A Nanobody Against the FAD-Binding Domain of Ferredoxin–NADP Reductase

The target is the FAD-binding domain of ferredoxin–NADP reductase from the cyanobacterium Picosynechococcus, an enzyme that passes electrons from ferredoxin to NADP in photosynthesis. The binder is a nanobody, a single antibody domain that reaches its target mainly through three loops, CDR1 to CDR3. The labels used here say how good a predicted interface looks; structures and outcomes alike are computed, and no experiment stands behind them.

Target sequence: KTPFLGKCIENYELVDEGGSGTVRHVTFDISEGDLRYLEGQSIGIIPPGEDKNGKPHKLRLYSIASTRHGDMEDNKTVSLCVRQLEYQDPESGETVYGVCSTYLCNLPVGTDDVKITGPVGKEMLL
Starting binder sequence: EVKLVESGGGLVQPGGSLRLSCAASGSTFSYLDMGWYRQTPGKQRDLVADILIGGSTNYGDSVKGRFTISRDNTKNTVYLQMNSLKPEDTAVYYCYGLSEYDVDYWGQGTQVTVSS

Backbone model:
């Protein structure tokens, strides 16, 4: 199925000064599509580009951080909290960064071709 | 760092069975979600099955009940048992892995052909 193309309208750091690593709050405008979601669901993000074998990247699921009405309670947005993932490769000693998490954490506001799928998952019972 | 090598593809008659294997080399197999996609010419790659680190499995609708995915962490290998094969199952089958650090890996693919 064809992913929905979302527009990044907000991306800001959540880690306080002096903290380690990067966690970003990332918000997408979904008003031009039919995406609807419930609290506790996830969406898929398909990062651009290809792996080292020339194959498209697999989507990654992210738990939705916003309420079903969006952060602005207007039913037009979906937000994620994204930690930029990394590890040190034990064979090479180099830091390897996560593909999709880095894409999202560095995503400029205004980017309008973010590939979004879903939602998937069951709503959270409170 | 992680290499995935598929084997077990081939030519089989309708109704037959094949077992695909995907061996992973490198240091982190037990920390990968693993699975299989397939692709026919001119079409997008479709999920066949995956198996997560914790053992949960998912299957594509067209293969439920006929295909079974399993993994053996001691051999760094994931398996796809394909039963009751149909001509529609003809495709290149790709093994993939996704690490907990958000890095994906794909094999080069193995051809499966179901034809009388």
């Amino acid at each position: 199925k064809t992913p929905f193309l979302g527009k990044c309208i907000e991306n800001y750091e959540l880690v306080d000064e002096g903290g380690s690593g990067t966690v970003r709050h990332v918000t997408f405008d979904i008003s031009e599509g039919d995406l609807r979601y419930l609290e506790g669901q996830s969406i898929g993000i398909i990062p651009p580009g290809e792996d080292k074998n020339g194959k498209p990247h697999k989507l990654r699921l992210y738990s939705i951080a916003s309420t079903r009405h969006g952060d602005m309670e207007d039913n037009k947005t979906v937000s994620l909290c994204v930690r930029q993932l990394e590890y040190q490769d034990p064979e090479s000693g180099e830091t390897v960064y996560g593909v999709c998490s880095t894409y999202l954490c560095n995503l400029p506001v205004g980017t309008d071709d973010v590939k979004i799928t879903g939602p998937v998952g069951k709503e959270m019972l409170l | 760092e992680v290499k995935l090598v598929e084997s077990g593809g081939g030519l089989v008659q309708p109704g037959g069975s094949l077992r695909l294997s995907c061996a992973a080399s490198g240091s982190t197999f037990s920390y990968l979600d693993m699975g299989w996609y397939r692709q026919t010419p001119g079409k997008q790659r479709d999920l066949v099955a995956d198996i997560l680190i914790g053992g949960s499995t998912n299957y594509g609708d067209s293969v439920k009940g006929r295909f079974t995915i399993s993994r053996d962490n001691t051999k760094n290998t994931v398996y796809l048992q394909m039963n009751s094969l149909k001509p529609e199952d003809t495709a290149v089958y790709y093994c993939y892995g996704l690490s907990e650090y958000d890095v994906d890996y794909w094999g080069q693919g193995t051809q499966v052909t179901v034809s009388s």

Residues are numbered sequentially along each chain. The target site has a positively charged side, with Lys52, Lys55, His57, Lys58 and Arg60, and beside it a patch formed by Leu85, Glu86, Tyr87, Val96 and Tyr97. Next to these, Gly98 to Ser101 offer backbone groups for hydrogen bonding.

In the starting model, CDR3 makes most of the contacts. The binder's Asp102 forms a salt bridge with target Arg60, and its side chain hydrogen-bonds to the backbone of Val99, Cys100 and Ser101. Binder Asp104 pairs with the same arginine and hydrogen-bonds to His57. Binder Tyr101 rests on Glu86 and Tyr87, and Tyr96 on Lys58. From the framework, Trp106 covers Asp51, Lys55 and Lys58, while Arg45 sits close to Lys55, a pairing of like charges.

Each candidate below is compared with the template, meaning the best design so far.

1. Q: Do isoleucine in place of Thr28 and serine in place of Leu32, both in CDR1, help or hurt?
A: They help, by prediction, and both edits join the template. Thr28 has no steady contact with the target, whereas Ile28 lies against target Tyr87. A greasy side chain probably suits that aromatic ring better than a small polar one. Residue 32 touches nothing steadily before or after, so its share in the gain is unknown.

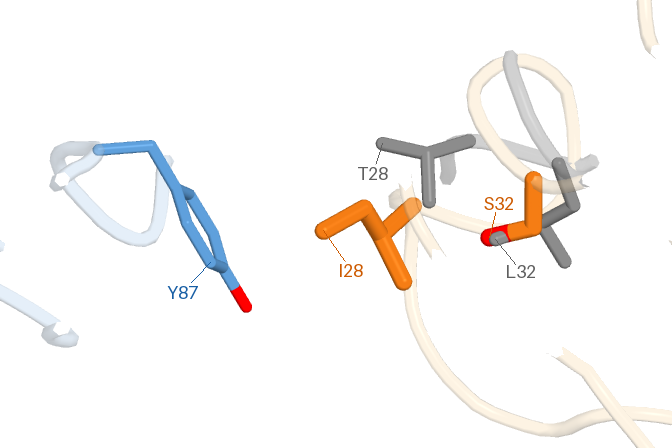
Isoleucine in place of Thr28 and serine in place of Leu32, near target Tyr87, with the old side chains gray, the new ones orange and the target's residues blue. Throughout, dashed lines are the polar contacts of just the one model drawn; the text follows the consensus of the predictions, so the two can differ.

2. Q: Is binding to the target enhanced by the variant with phenylalanine in place of Ile28, glutamine in place of Tyr96 and tryptophan in place of Asp102?
A: No, it is predicted to be greatly diminished, and the template stands. The model finds no placement it trusts, so the new side chains have no contacts to read. What is at stake is clear from the template: Ile28 on target Tyr87, Tyr96 on Lys58, and Asp102 bound to Arg60 and the Val99–Ser101 backbone. Tryptophan cannot replace aspartate's negative charge, which may be the largest loss, but the three edits are not separated.

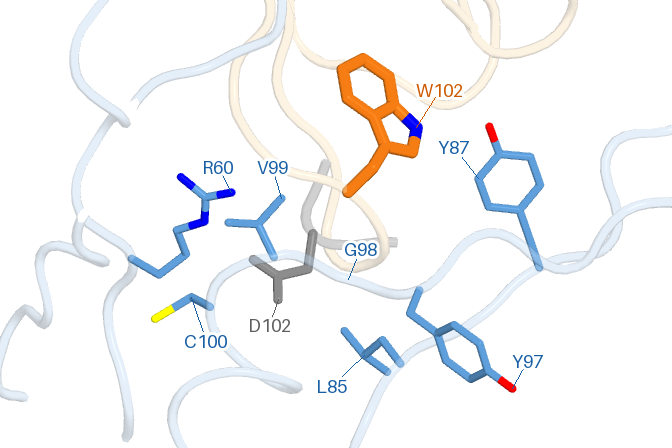
Tryptophan in place of Asp102, laid onto the earlier design's pose, with target Arg60, Leu85, Tyr87, Tyr97, Gly98, Val99 and Cys100.

3. Q: What do histidine in place of Gly26, aspartate in place of Glu100 and alanine in place of Tyr101 do to the binder's affinity for the target?
A: They lower it sharply, according to the prediction, and none is kept. Gly26 in CDR1 only brushes target Glu91, and Glu100 in CDR3 only grazes Leu85. Tyr101 has more to lose, since its ring lies on target Tyr87 and alanine has no ring to put there. That is a likely reason rather than a proven one: the edits came together, and the candidate's pose is too uncertain to show new contacts.

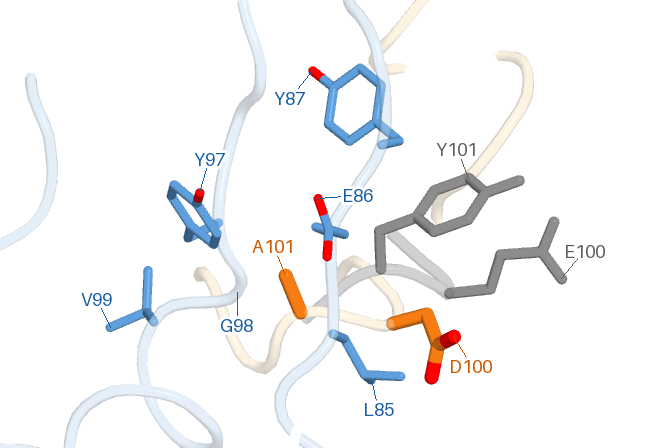
Aspartate in place of Glu100 and alanine in place of Tyr101, laid onto the earlier design's pose, with target Leu85, Glu86, Tyr87, Tyr97, Gly98 and Val99.

4. Q: Would you expect arginine in place of Ser27, phenylalanine in place of Tyr101 and asparagine in place of Asp102 to destabilise the binder–target complex?
A: Yes, the complex is likely destabilised, and strongly; the template is unchanged. Ser27 makes only slight contact with target Pro90. Phenylalanine keeps the ring of Tyr101 but drops its hydroxyl, and asparagine keeps roughly the size of Asp102 but drops its charge. Losing the charge facing target Arg60 is a plausible cause, though no single edit can be blamed, and the model offers no dependable pose to check.

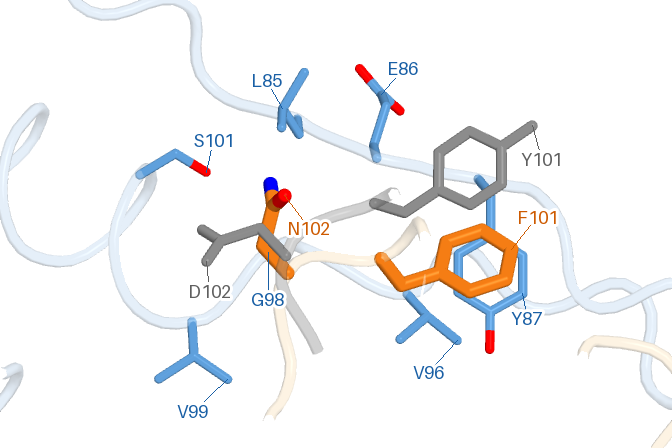
Phenylalanine in place of Tyr101 and asparagine in place of Asp102, laid onto the earlier design's pose, with target Leu85, Glu86, Tyr87, Val96, Gly98, Val99 and Ser101.

5. Q: Do tyrosine in place of Ser56, in CDR2, and isoleucine in place of Val103, in CDR3, help or hurt?
A: Neither; the candidate is predicted to bind about as well as the template, which keeps Ser56 and Val103. Position 56 has no steady target contact with either residue. Val103 lightly touches a run of residues from Arg60 to Val99, and the slightly larger isoleucine settles against target Val96. Elsewhere, binder Ser27 gains a hydrogen bond to Tyr87 and Tyr101 also reaches Glu86. Why these small gains bring no predicted benefit is not evident from the contacts.

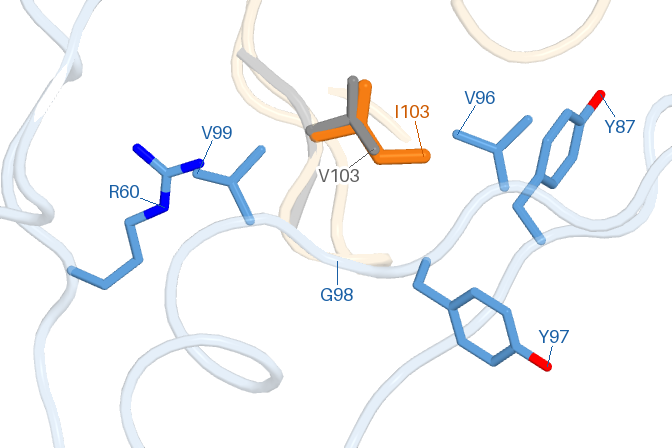
Isoleucine in place of Val103, with target Arg60, Tyr87, Val96, Tyr97, Gly98 and Val99.

6. Q: Is binding to the target enhanced by the variant with threonine in place of Asp104 and methionine in place of Tyr105?
A: No, it is predicted to be much diminished, and neither edit is carried forward. In the template, Asp104 forms a salt bridge with target Arg60 and hydrogen-bonds to His57 and to the backbone of Lys58. Threonine can still hydrogen-bond but has no charge, which probably matters beside so many basic residues. Tyr105 makes only passing contact with Asp51, so it looks the less likely culprit, though the pair was not split.

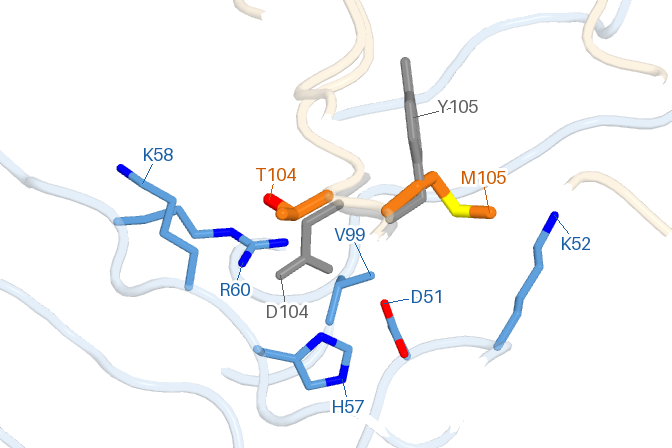
Threonine in place of Asp104 and methionine in place of Tyr105, laid onto the earlier design's pose, with target Asp51, Lys52, His57, Lys58, Arg60 and Val99.

7. Q: What do leucine in place of Tyr96, asparagine in place of Val103 and phenylalanine in place of Asp104 do to the binder's affinity for the target?
A: They lower it by a wide margin in the prediction, so the template stays put. Three CDR3 contacts change at once: Tyr96 on target Lys58, the light touch of Val103 near Val96 and Tyr97, and the salt bridge from Asp104 to Arg60. Phenylalanine is uncharged and cannot form that bridge, a likely part of the damage. How much each edit contributes is unresolved, as the complex has no reliable modelled pose.

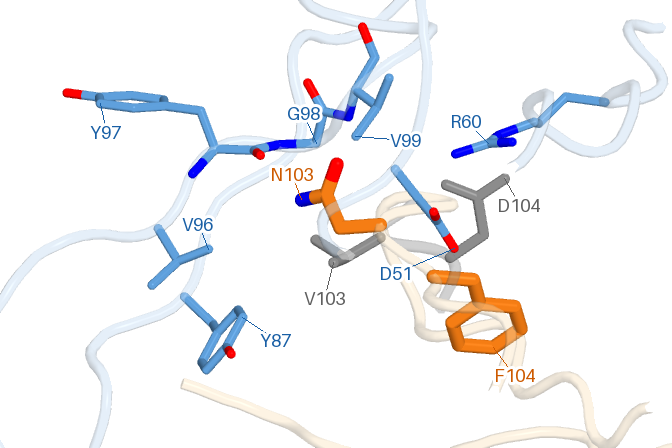
Asparagine in place of Val103 and phenylalanine in place of Asp104, laid onto the earlier design's pose, with target Asp51, Arg60, Tyr87, Val96, Tyr97, Gly98 and Val99.

8. Q: Would you expect proline in place of Tyr101 to destabilise the binder–target complex?
A: Yes, the complex is likely destabilised, and severely; Tyr101 remains in the template. This edit stands alone, so the predicted drop belongs to position 101. The tyrosine packs against target Tyr87, and proline is smaller and not aromatic, so it probably cannot cover the same surface. The prediction is too unsure of the new pose to show what proline would touch instead.

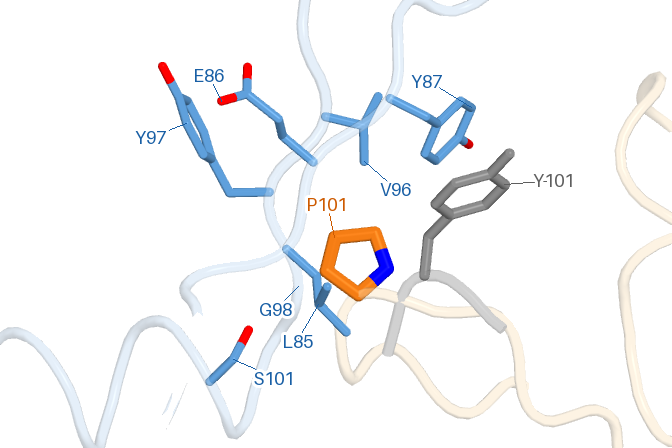
Proline in place of Tyr101, laid onto the earlier design's pose, with target Leu85, Glu86, Tyr87, Val96, Tyr97, Gly98 and Ser101.

9. Q: Do phenylalanine in place of Ser27 and tyrosine in place of Asp104 help or hurt?
A: They hurt, and badly, by prediction; both are left behind. Ser27 has little contact to lose, just a faint one with target Pro90. Asp104 has its salt bridge with Arg60 and its hydrogen bonds to His57 and the Lys58 backbone. Tyrosine has a polar hydroxyl but is normally uncharged, so the salt bridge is probably lost. Because Ser27 changed too, this candidate alone does not settle the matter.

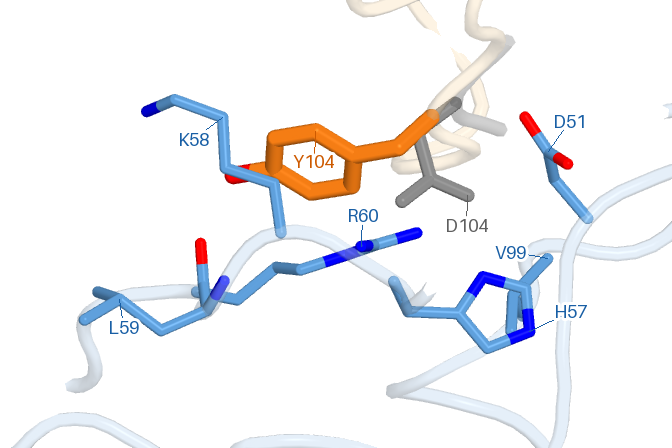
Tyrosine in place of Asp104, laid onto the earlier design's pose, with target Asp51, His57, Lys58, Leu59, Arg60 and Val99.

10. Q: Is binding to the target enhanced by the variant with tryptophan in place of Asp104?
A: No, it is predicted to be far weaker, and the aspartate stays. With nothing else altered, the loss can be assigned to this position. A compact, negatively charged residue facing target His57, Lys58 and Arg60 gives way to a large, neutral one. The missing charge is the likeliest reason, and no trustworthy pose emerges in which the tryptophan makes up for it.

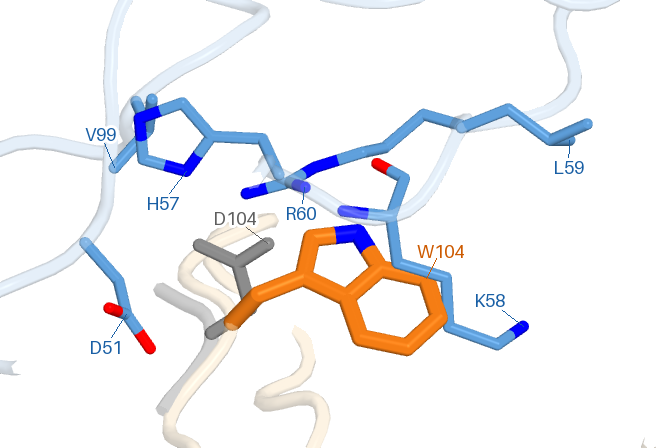
Tryptophan in place of Asp104, laid onto the earlier design's pose, with target Asp51, His57, Lys58, Leu59, Arg60 and Val99.

11. Q: What does lysine in place of Asp104 do to the binder's affinity for the target?
A: It lowers it drastically, in the model's estimate, and the template is kept. This is again a lone edit, and it reverses the charge. Where aspartate attracts target Arg60, lysine should repel it, and Lys58 is close by as well. The contacts of the template's Asp104 cannot be traced in the candidate, whose position on the target is left uncertain.

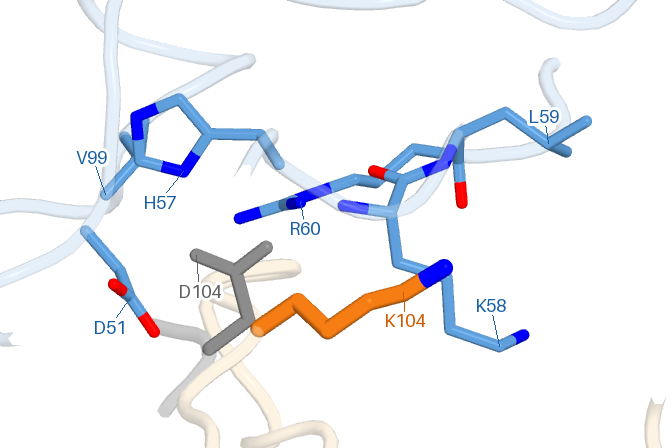
Lysine in place of Asp104, laid onto the earlier design's pose, with target Asp51, His57, Lys58, Leu59, Arg60 and Val99.

12. Q: Would you expect aspartate in place of Leu52, in CDR2, to destabilise the binder–target complex?
A: No, the complex is likely stabilised, and Asp52 enters the template. Residue 52 of the binder has no steady target contact before or after, so any benefit is indirect. Around it, Ile28 now reaches target Pro90, Phe29 meets Tyr87 and Tyr101 adds Glu86. Against that, Glu1 leaves Lys52, Tyr94 leaves Lys55, and the backbone of Trp106 loses its hydrogen bond to Asp51. This mixed exchange does not clearly explain the predicted gain.

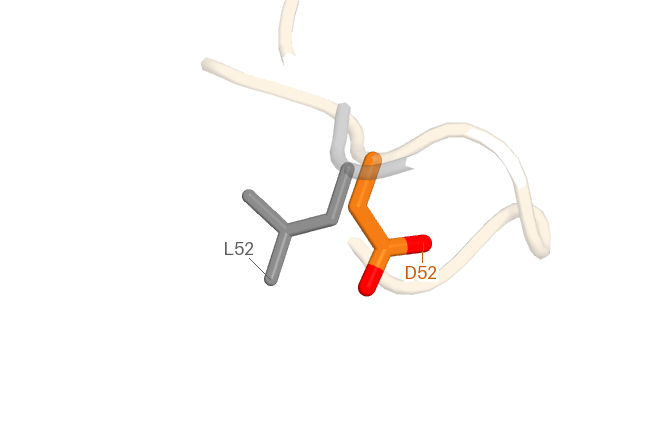
Aspartate in place of Leu52, with the old binder laid onto the new pose and no target residue close enough to be drawn.

13. Q: Do isoleucine in place of Tyr101, phenylalanine in place of Asp102 and glutamine in place of Asp104 help or hurt?
A: They hurt, with a large predicted loss, and the template is untouched. Tyr101 covers target Glu86 and Tyr87, while Asp102 and Asp104 both form salt bridges with Arg60. Phenylalanine and glutamine are neutral, so both negative charges vanish together, which probably weighs heavily. The separate effects remain unknown, and no convincing pose shows where the new side chains would go.

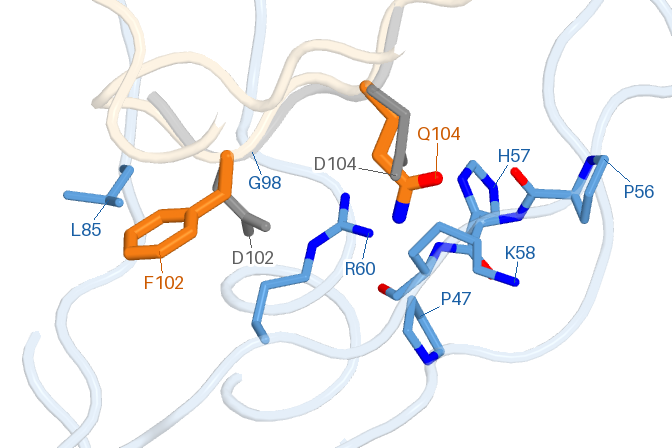
Phenylalanine in place of Asp102 and glutamine in place of Asp104, laid onto the earlier design's pose, with target Pro47, Pro56, His57, Lys58, Arg60, Leu85 and Gly98.

14. Q: Is binding to the target enhanced by the variant with arginine in place of Ser30, glutamate in place of Ile53 and isoleucine in place of Val103?
A: Yes, it is predicted to be enhanced, and all three edits are carried forward. Ile103 now packs against target Tyr87, where valine made only light contact with its surroundings; the extra bulk may help fill that spot. Arg30 in CDR1 and Glu53 in CDR2 have no steady target contact, and Trp106 gives up its packing on Pro56. The gain therefore belongs to the set, not to any one edit.

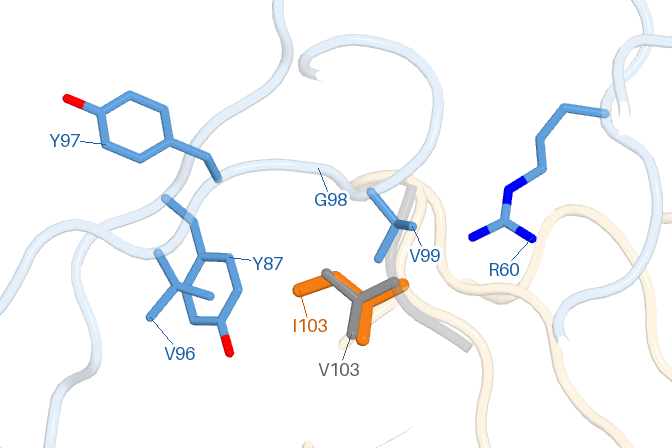
Isoleucine in place of Val103, with target Arg60, Tyr87, Val96, Tyr97, Gly98 and Val99.

15. Q: What do isoleucine in place of Glu100 and arginine in place of Tyr101 do to the binder's affinity for the target?
A: They lower it heavily, the prediction says, and the template stays as it was. Here contacts can be read. Ile100 grazes target Leu85 just as Glu100 did. Arg101 still lies on Tyr87 but no longer packs on Glu86, and neighbouring Asp102 loses Leu85 while packing on Arg60. Arginine lacks tyrosine's aromatic ring, which may weaken the fit, yet these modest shifts do not fully account for so large a drop.

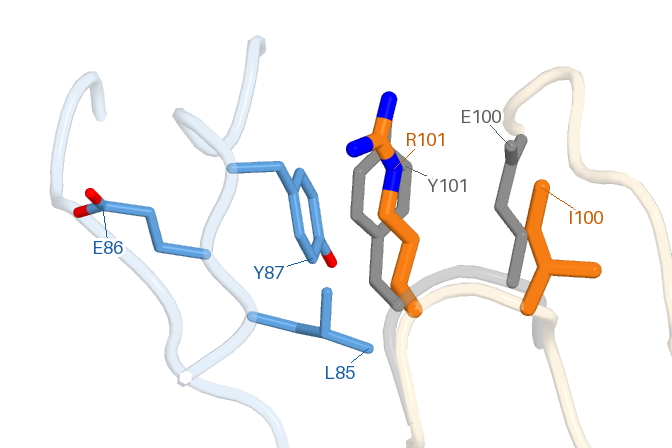
Isoleucine in place of Glu100 and arginine in place of Tyr101, with target Leu85, Glu86 and Tyr87.

The overall best is the template as it stood after the edits at 30, 53 and 103. It carries Ile28, Arg30, Ser32, Asp52, Glu53 and Ile103, and is predicted to bind far better than the starting design.

Final binder sequence: EVKLVESGGGLVQPGGSLRLSCAASGSIFRYSDMGWYRQTPGKQRDLVADIDEGGSTNYGDSVKGRFTISRDNTKNTVYLQMNSLKPEDTAVYYCYGLSEYDIDYWGQGTQVTVSS

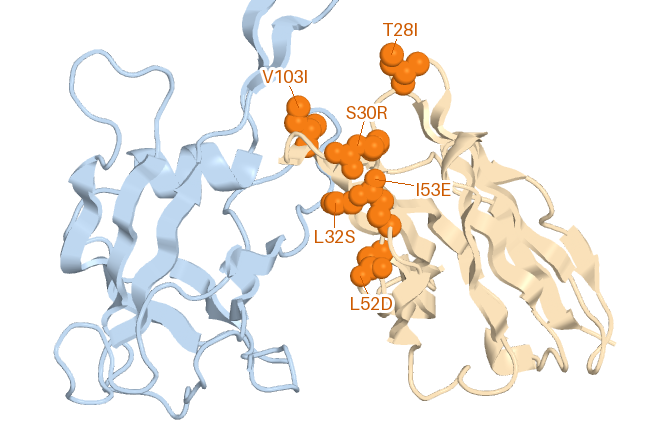
The whole final complex, with the target pale blue, the binder pale orange and the side chains that differ from the start shown as orange spheres.

What does this target want from a binder? Above all, the predictions favor negative charge facing Arg60. At binder position 104, every replacement tried falls far behind aspartate, and tryptophan and lysine do so as lone edits. Position 102 points the same way, since tryptophan, asparagine and phenylalanine all accompany large losses, but always alongside other edits.

At position 101, keep tyrosine against Glu86 and Tyr87. Proline alone is predicted to be very damaging, and alanine, phenylalanine, isoleucine and arginine appear only in poor combinations. Tyr96 on Lys58 also looks worth keeping, with less certainty, because it was never changed alone.

Around target Tyr87, modest greasy side chains are favored: isoleucine at 28 and 103 occurs in the improved designs, although isoleucine at 103 also appeared in a combination that changed nothing. Aspartate at 52 helps in the model without touching the target, a reminder that contacts do not explain everything.

Avoid placing neutral or positive side chains where Asp104 meets the basic cluster. Binder Arg45, still close to target Lys55 in the final model, is a like-charge pairing that was never edited and remains an open question.